# Editing a nanobody against Cas2

The target is the CRISPR-associated endoribonuclease Cas2 from Fibrobacter.

Target sequence: MKYLVAFDISNSRRRGRMVKLCLATGFRVQKSVFESFLDSVQVASFENEAEKIIDPDTDSVRLYPIDARADEGVRIVGCGKRIENPAFKVL

Starting nanobody, numbered sequentially along the chain: EVQLVESGGGLVQTGDSLRLSCAASGSLSGLNAMAWFRQAPGKQRELVARVFGGGGADYADFAKVRFTISRDTAKQTVYLQMSSLRPEDTAVYYCAVLSFGDDYWGQGTQVTVSS

The predicted pose of the binder on its target:
């Protein structure tokens, strides 16, 4: 499933680690916004790794599930492109 | 620790198809992408395609129409189906696992497309 991952991390080292985590799971669409492709087990793993990275007093990470209908409705103004999700259809 | 073994390369003719395979041995982080890169003589290594655990895939522009990446998570294996091959596809093709911790690279497999 696709997730929109957005984070607010001011510390450069922690932010760099979060970017690396996000790049292992999806595409960067803005400086601190990614589209990640995670199943239910992987979402839990992602959250666990994010907890190890962030300072809970100053940092935040949000994961918004984007189903196929929502993904098709994405609109873009300015530079950037839509990220296609080649979902495998179950027979 | 993690080792990647590519197979499926070889010499083919223009218009042929070829399927590359890469199996990862050892334990992978649950958060990874598996990918194919290629490097032609005298050129920089370039991404061909990558596939994420959640099913999304990314393709270089030259690969979007003619190549398909897929993975078998249970076998820790990634595939690259290449169709309508052209001489400019001639390169060493590298398998990679791109993870939060370490990146892992295969030894590469030669693909040669004759005219």
């Amino acid at each position: 499933m696709k997730y929109l991952v957005a984070f607010d991390i001011s510390n450069s080292r922690r932010r760099g680690r979060m970017v690396k985590l996000c790049l292992a799971t999806g595409f960067r669409v803005q400086k601190s916004v990614f589209e990640s492709f995670l199943d239910s087990v992987q979402v839990a793993s992602f959250e666990n790794e994010a907890e190890k990275i962030i300072d809970p007093d100053t940092d935040s990470v949000r994961l918004y599930p984007i189903d196929a209908r929502a993904d098709e409705g994405v609109r873009i103004v300015g530079c950037g492109k839509r990220i296609e999700n080649p979902a495998f259809k179950v027979l | 620790e993690v080792q990647l073994v590519e197979s499926g390369g070889g010499l083919v003719q223009t218009g042929d198809s070829l399927r590359l395979s890469c199996a990862a041995s050892g334990s992978l982080s649950g958060l990874n992408a598996m990918a194919w890169f290629r490097q032609a003589p005298g050129k920089q290594r370039e991404l061909v395609a990558r596939v994420f655990g959640g099913g999304g895939a990314d393709y270089a522009d030259f690969a979007k129409v003619r190549f398909t990446i897929s993975r078998d998570t249970a076998k820790q294996t990634v595939y690259l189906q290449m169709s309508s091959l052209r001489p400019e596809d001639t390169a060493v093709y590298y398998c990679a696992v791109l993870s939060f911790g370490d990146d892992y690279w295969g030894q590469g497999t030669q693909v040669t497309v004759s005219s």

All structures and binding effects here are model predictions, and experiments might show something different.

## Step 1: F to Q at position 52, G to F at position 53

Q: Are these CDR2 edits predicted to strengthen or weaken the starting complex?

A: Weaken it greatly. The binder's F52 lies against target A24, T25, G26, F27 and F37, while G53 only grazes the target. The variant has no reliable pose. Losing an aromatic ring or crowding the neighboring position could each be responsible, and both edits are dropped.

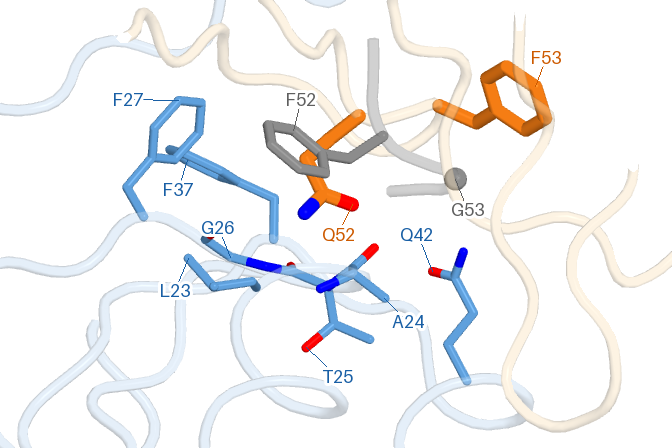
Edits F to Q at position 52 and G to F at position 53, with old side chains gray, new ones orange and target residues, including F27 and F37, blue. These views use one predicted model apiece and draw its polar contacts as dashes; the text goes by what most predictions agree on, which may be fewer bonds.

## Step 2: G to S at position 30

Q: Is this CDR1 edit a gain, a loss or neutral for predicted binding?

A: About neutral. The binder's hydrogen bond to target Q42 uses the backbone, so serine preserves it. The pose shifts, and backbone bonds from binder G54 to Q42 and binder F100 to target K20 disappear. G30 stays.

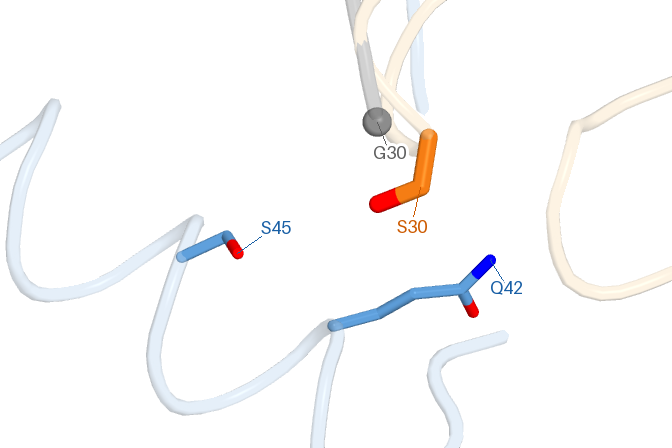
The edit G to S at position 30, beside target Q42 and S45.

## Step 3: F to N at position 52, F to E at position 100

Q: With these CDR2 and CDR3 edits, is predicted binding tighter, looser or the same?

A: Looser. The binder's F100 rests on target R17, K20, L21 and I53. Replacing both rings with polar groups probably removes too much nonpolar contact, and no dependable pose emerges. Neither edit is kept.

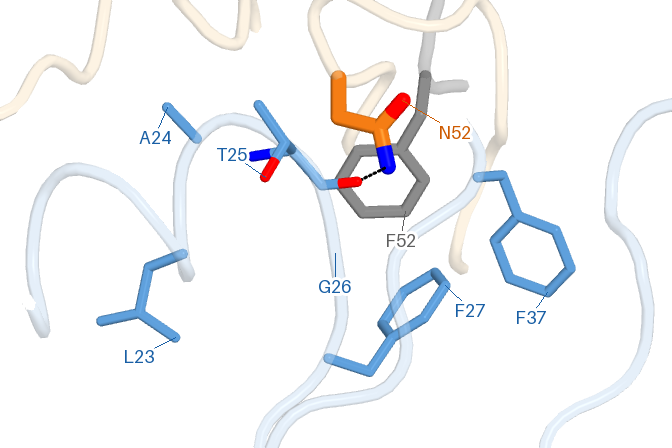
The edit F to N at position 52, near target A24, F27 and F37.

## Step 4: G to S at position 53, D to Y at position 58

Q: Should we expect these CDR2 edits to strengthen or weaken the complex?

A: Strengthen it, in the prediction. Where glycine hardly touched, the binder's S53 offers a hydroxyl and hydrogen-bonds to target Q42. Binder Y58 keeps the contact with target F27 and adds E84. The pose shifts, bringing binder F37 and L98 onto target F88, while binder G54 loses its bond to Q42. The pair shares the credit and enters the best design so far.

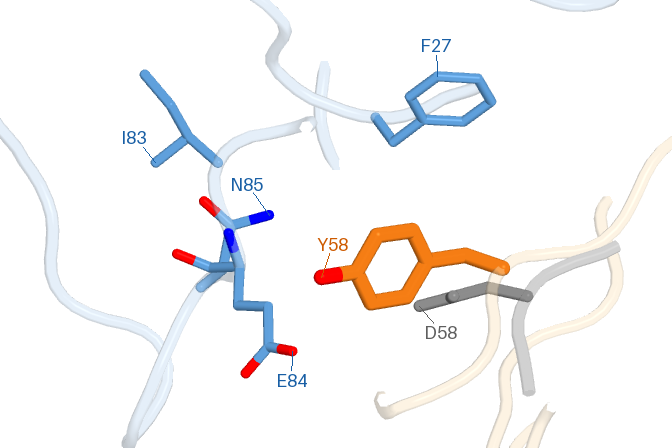
The edit D to Y at position 58, near target F27 and E84.

## Step 5: F to N at position 52, G to W at position 54

Q: How would you label this CDR2 variant's predicted binding: gain, loss or neutral?

A: A large loss, with no trustworthy pose. The binder gives up the F52 ring and puts tryptophan where G54 skims target F37, L38 and Q42, possibly with little room. Both edits are discarded.

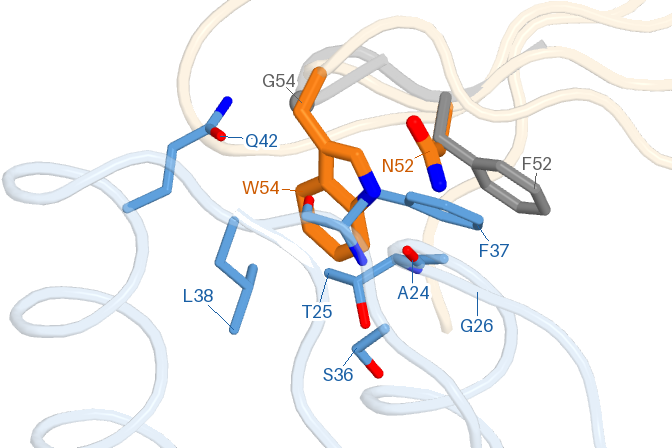
Edits F to N at position 52 and G to W at position 54, laid onto the earlier pose near target F37, L38 and Q42.

## Step 6: Y to K at position 58, F to W at position 100

Q: What is your verdict on these CDR2 and CDR3 edits: tighter, looser or the same?

A: Far looser, as modelled. Binder Y58 contacts target F27 and E84, and binder F100 sits among target R17, K20, L21, E49 and I53. Lysine might suit E84 and tryptophan remains aromatic, yet no convincing pose forms. The cause is unclear, and neither edit stays.

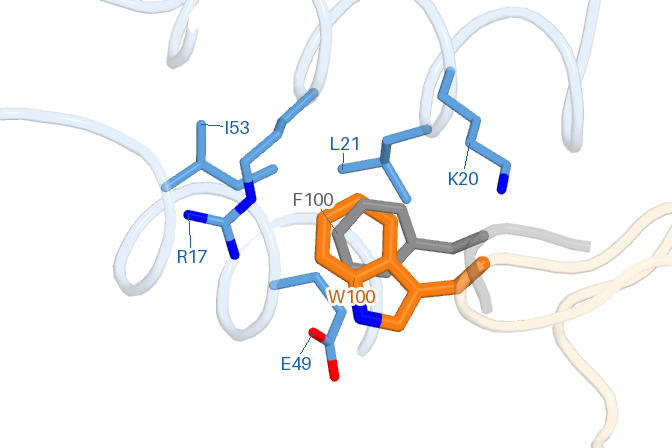
The edit F to W at position 100, laid onto the earlier pose near target K20, L21 and I53.

## Step 7: G to S at position 54

Q: Does this CDR2 edit strengthen or weaken the modelled complex?

A: Weakens it. Unlike glycine, the binder's S54 presses on target F37 and L38 and hydrogen-bonds to that F37's backbone. Binder D61 also gains a salt bridge to target K81. However, binder F37 and L98 leave target F88, which may outweigh the additions. G54 stays.

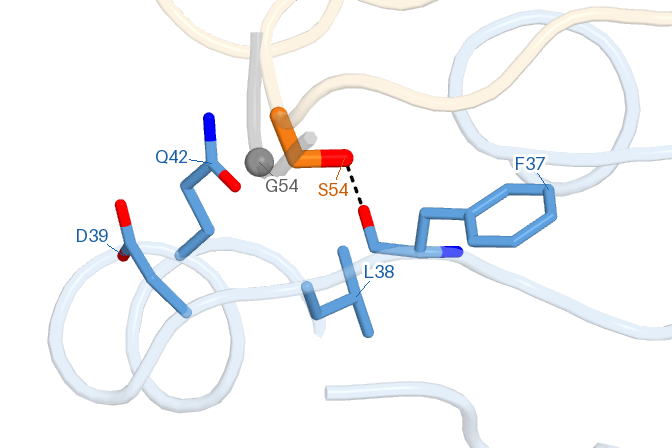
The edit G to S at position 54, beside target F37 and L38.

## Step 8: L to I at position 31, G to D at position 56

Q: For predicted binding, are these CDR1 and CDR2 edits a gain, a loss or neutral?

A: A large loss. Binder L31 nestles against target helix residues T25, Q42 and S45, while binder G56 brushes target F37. Isoleucine branches closer to the backbone, and aspartate puts charge near a nonpolar ring. Either might explain why the pose becomes uncertain, and both are dropped.

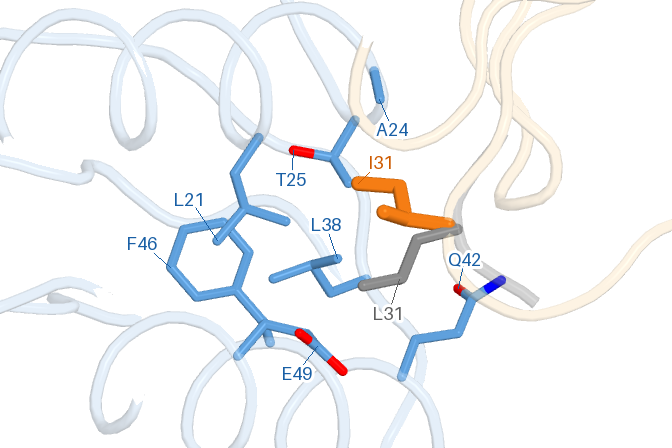
The edit L to I at position 31, laid onto the earlier pose near target T25, Q42 and F46.

## Step 9: R to Y at position 50, F to T at position 100

Q: Do these CDR2 and CDR3 edits make predicted binding tighter, looser or the same?

A: Looser. Binder R50 hydrogen-bonds to the backbone of target L23 and G26, which the variant abandons for a different pose. Its Y50 meets target P86, and T100 moves from the K20 helix to target V29 and I83, bonding backbone to backbone with K81. This arrangement is not kept.

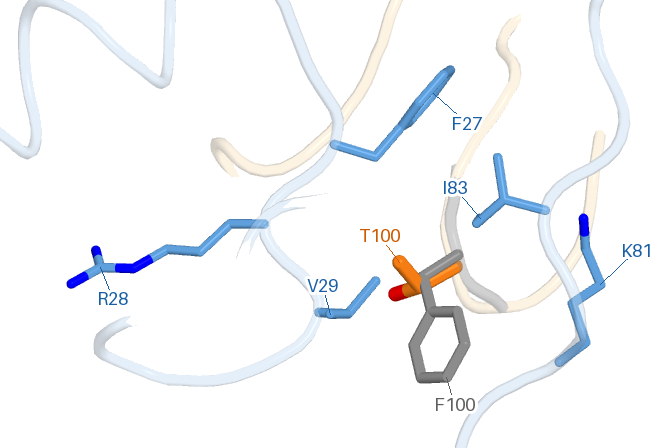
The edit F to T at position 100, with the old binder laid onto the new pose near target V29, K81 and I83.

## Step 10: A to T at position 57

Q: Is this CDR2 edit expected to strengthen or weaken the complex?

A: Neither, by the prediction. Binder A57 has no lasting target contact, and threonine only grazes target F27, so the position seems peripheral. Elsewhere, binder L98 stops resting on target F88, and binder F100 on target K20. A57 stays.

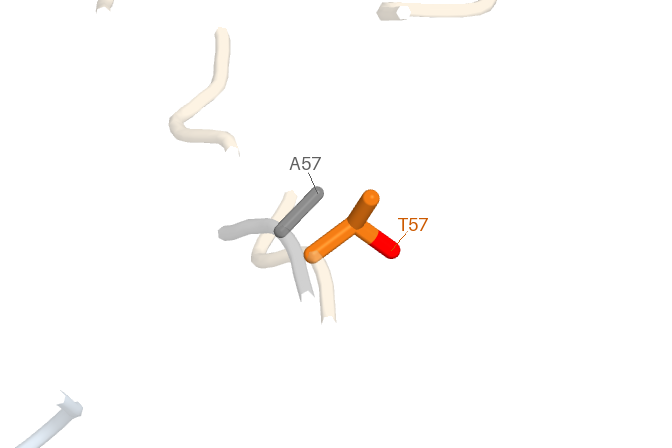
The edit A to T at position 57, with no target residue close enough to draw.

## Step 11: S to N at position 53, F to Q at position 100

Q: Which label fits this CDR2 and CDR3 variant's predicted binding: gain, loss or neutral?

A: Loss, and a large one. The edits replace the binder's serine that bonds to target Q42 and its ring beside target L21 and I53. Amides can hydrogen-bond but may fit neither site. No pose is credible, and both edits are dropped.

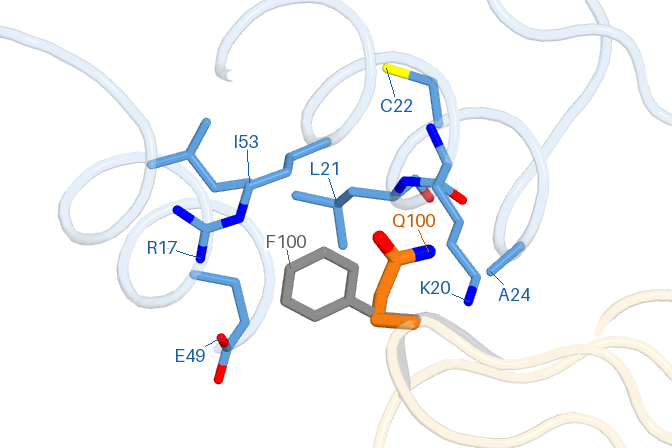
The edit F to Q at position 100, laid onto the earlier pose near target K20, L21 and I53.

## Step 12: F to H at position 52, Y to D at position 58

Q: Tighter, looser or the same: what is predicted for these CDR2 edits?

A: Much looser, without a reliable pose. Both of the binder's original rings touch target F27. Histidine is smaller and more polar than phenylalanine, and the starting design accommodates D58, so suspicion falls on position 52, though this pair cannot prove it. Neither edit is kept.

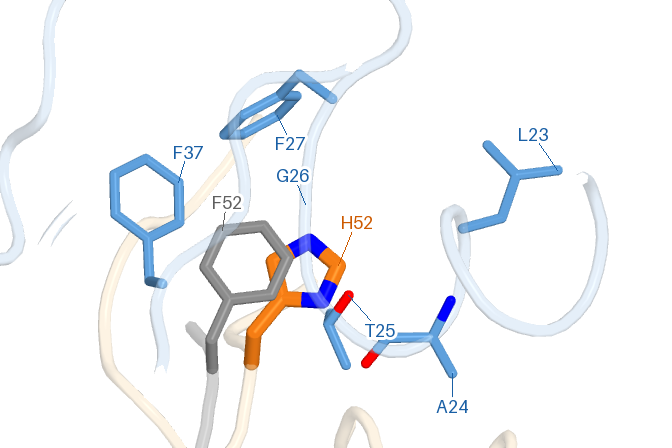
The edit F to H at position 52, near target T25, F27 and F37.

## Step 13: A to F at position 33, F to Y at position 52

Q: Do these CDR1 and CDR2 edits strengthen or weaken the predicted complex?

A: Weaken it. Binder F33 leans on target A24, which alanine scarcely reached. Binder Y52 retains the ring's contacts and adds A24 and a hydrogen bond to target G26's backbone. But binder R50 and G101 lose their bonds to target L23 and K20, and binder F100 leaves target E49. The added bulk may displace these neighbors, and both edits are dropped.

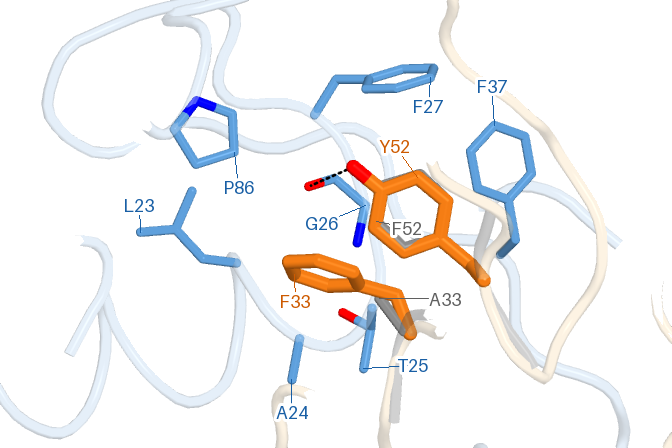
Edits A to F at position 33 and F to Y at position 52, near target A24, G26 and F27.

## Step 14: L to A at position 98

Q: Would you call this CDR3 edit a gain, a loss or neutral for modelled binding?

A: A loss. The binder's A98 still touches target F88, binder A35 joins it, and binder D103 bonds to target K89's backbone. However, binder R50 loses its bond to target L23, and binder Y58 and F100 stop packing against target E84 and K20, respectively. Alanine probably fills this space too poorly, so L98 stays.

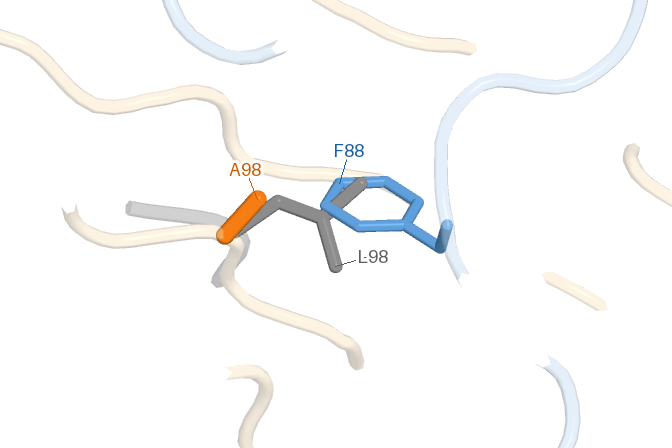
The edit L to A at position 98, beside target F88.

## Step 15: F to I at position 52, G to D at position 54

Q: After these CDR2 edits, is computed binding tighter, looser or the same?

A: Far looser, with no dependable pose. Isoleucine is nonpolar but lacks the flat face that binder F52 presents to target F27 and F37. Aspartate adds bulk and charge near target L38. Either could hurt, and both are discarded.

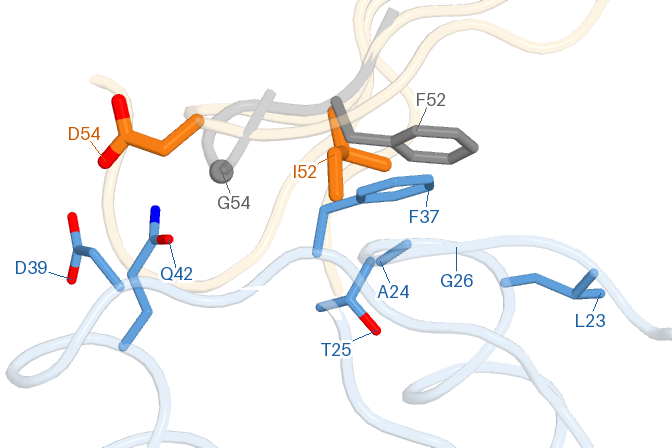
Edits F to I at position 52 and G to D at position 54, laid onto the earlier pose near target T25, F37 and Q42.

## Step 16: R to N at position 50, Y to D at position 58

Q: Are these CDR2 edits predicted to strengthen or weaken the complex?

A: Strengthen it. Binder N50 trades arginine's bonds to the target's L23 and G26 backbone for contact with F88. Binder D58 still touches target F27 and, in place of the E84 contact, forms a salt bridge with target R82. Binder Q44, L47 and L98 gain contacts with target V90, F88 and A87, respectively.

The starting design has D58 without this salt bridge, so removing the nearby positive R50 may help it form. Both edits enter the best design so far.

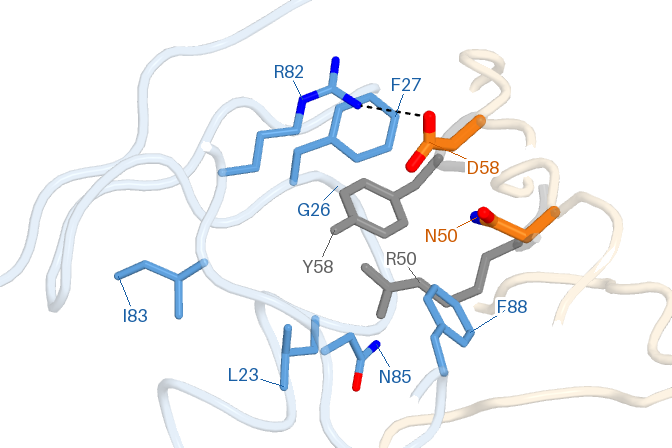
Edits R to N at position 50 and Y to D at position 58, near target F27, R82 and F88.

## Step 17: G to P at position 56, G to S at position 101

Q: Is this CDR2 and CDR3 variant a predicted gain, loss or neutral change in binding?

A: A loss. The binder adopts a different pose, with P56 on target F27 where glycine brushed target F37. Binder S101 loses glycine's backbone bond to target K20 and finds no stable replacement. These loops may need glycine's flexibility, and neither edit stays.

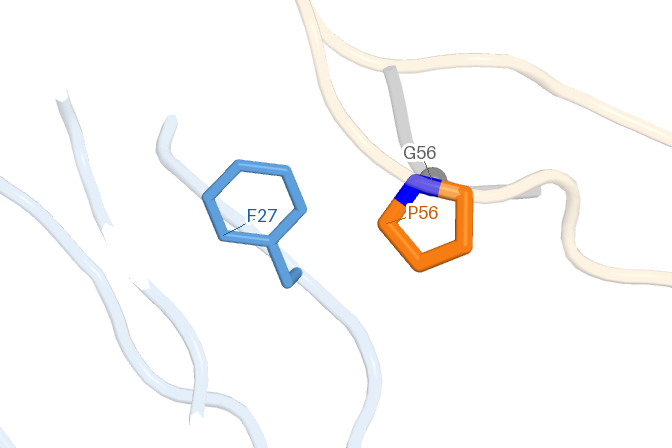
The edit G to P at position 56, with the old binder laid onto the new pose beside target F27.

## Step 18: L to Y at position 98

Q: What is your verdict on this CDR3 edit: tighter, looser or the same?

A: Tighter, as predicted by the model. The binder's Y98 keeps leucine's contacts with target A87 and F88, reaches L23 and A24, and hydrogen-bonds to K20's backbone. A long ring with a hydroxyl tip seems well suited to spanning this loop and helix. Binder A35 and A96 now meet target F88 while L47 and N50 leave it, and binder R45 replaces Q44 on target V90. The edit is kept.

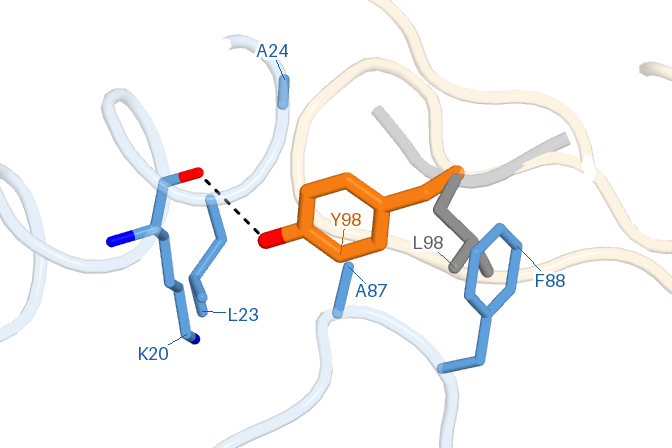
The edit L to Y at position 98, among target K20, L23, A24, A87 and F88.

## The resulting design

The best design overall carries R to N at position 50, G to S at position 53 and L to Y at position 98, with position 58 back at its original D. Its predicted binding is far better than the start's, though confidence in the modelled interface is only moderate.

Final sequence: EVQLVESGGGLVQTGDSLRLSCAASGSLSGLNAMAWFRQAPGKQRELVANVFSGGGADYADFAKVRFTISRDTAKQTVYLQMSSLRPEDTAVYYCAVYSFGDDYWGQGTQVTVSS

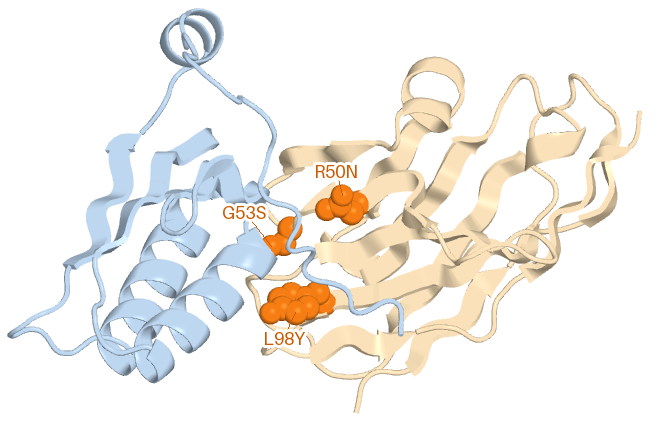
The whole final complex, with the target pale blue, the binder pale orange and side chains that differ from the start as orange spheres.

## What this target wants from a binder

The predictions favor covering the target's F88 loop with largely nonpolar surface. Binder A33, A35, F37, A96, D103 and W105 gather around F88, and Y98 links it to the K20 helix. Position 98 gives the clearest lesson, since it is edited alone: tyrosine improves on leucine, while alanine falls short.

They also favor binder F52 against target A24 through F27 and F37, and binder L31 against target T25, Q42, S45 and F46. Every replacement at these positions fares worse, although always alongside another edit. The same holds for binder F100, which is not among the final design's main contacts.

The favored polar groups have specific partners: a small hydroxyl at binder position 53 for target Q42, and an acid at position 58, paired with N50, for target R82.

The predictions argue against polar replacements for binder F52, shrinking position 98, or adding a side chain at G54. They also warn against chasing a new hydrogen bond at the expense of packing around target F88.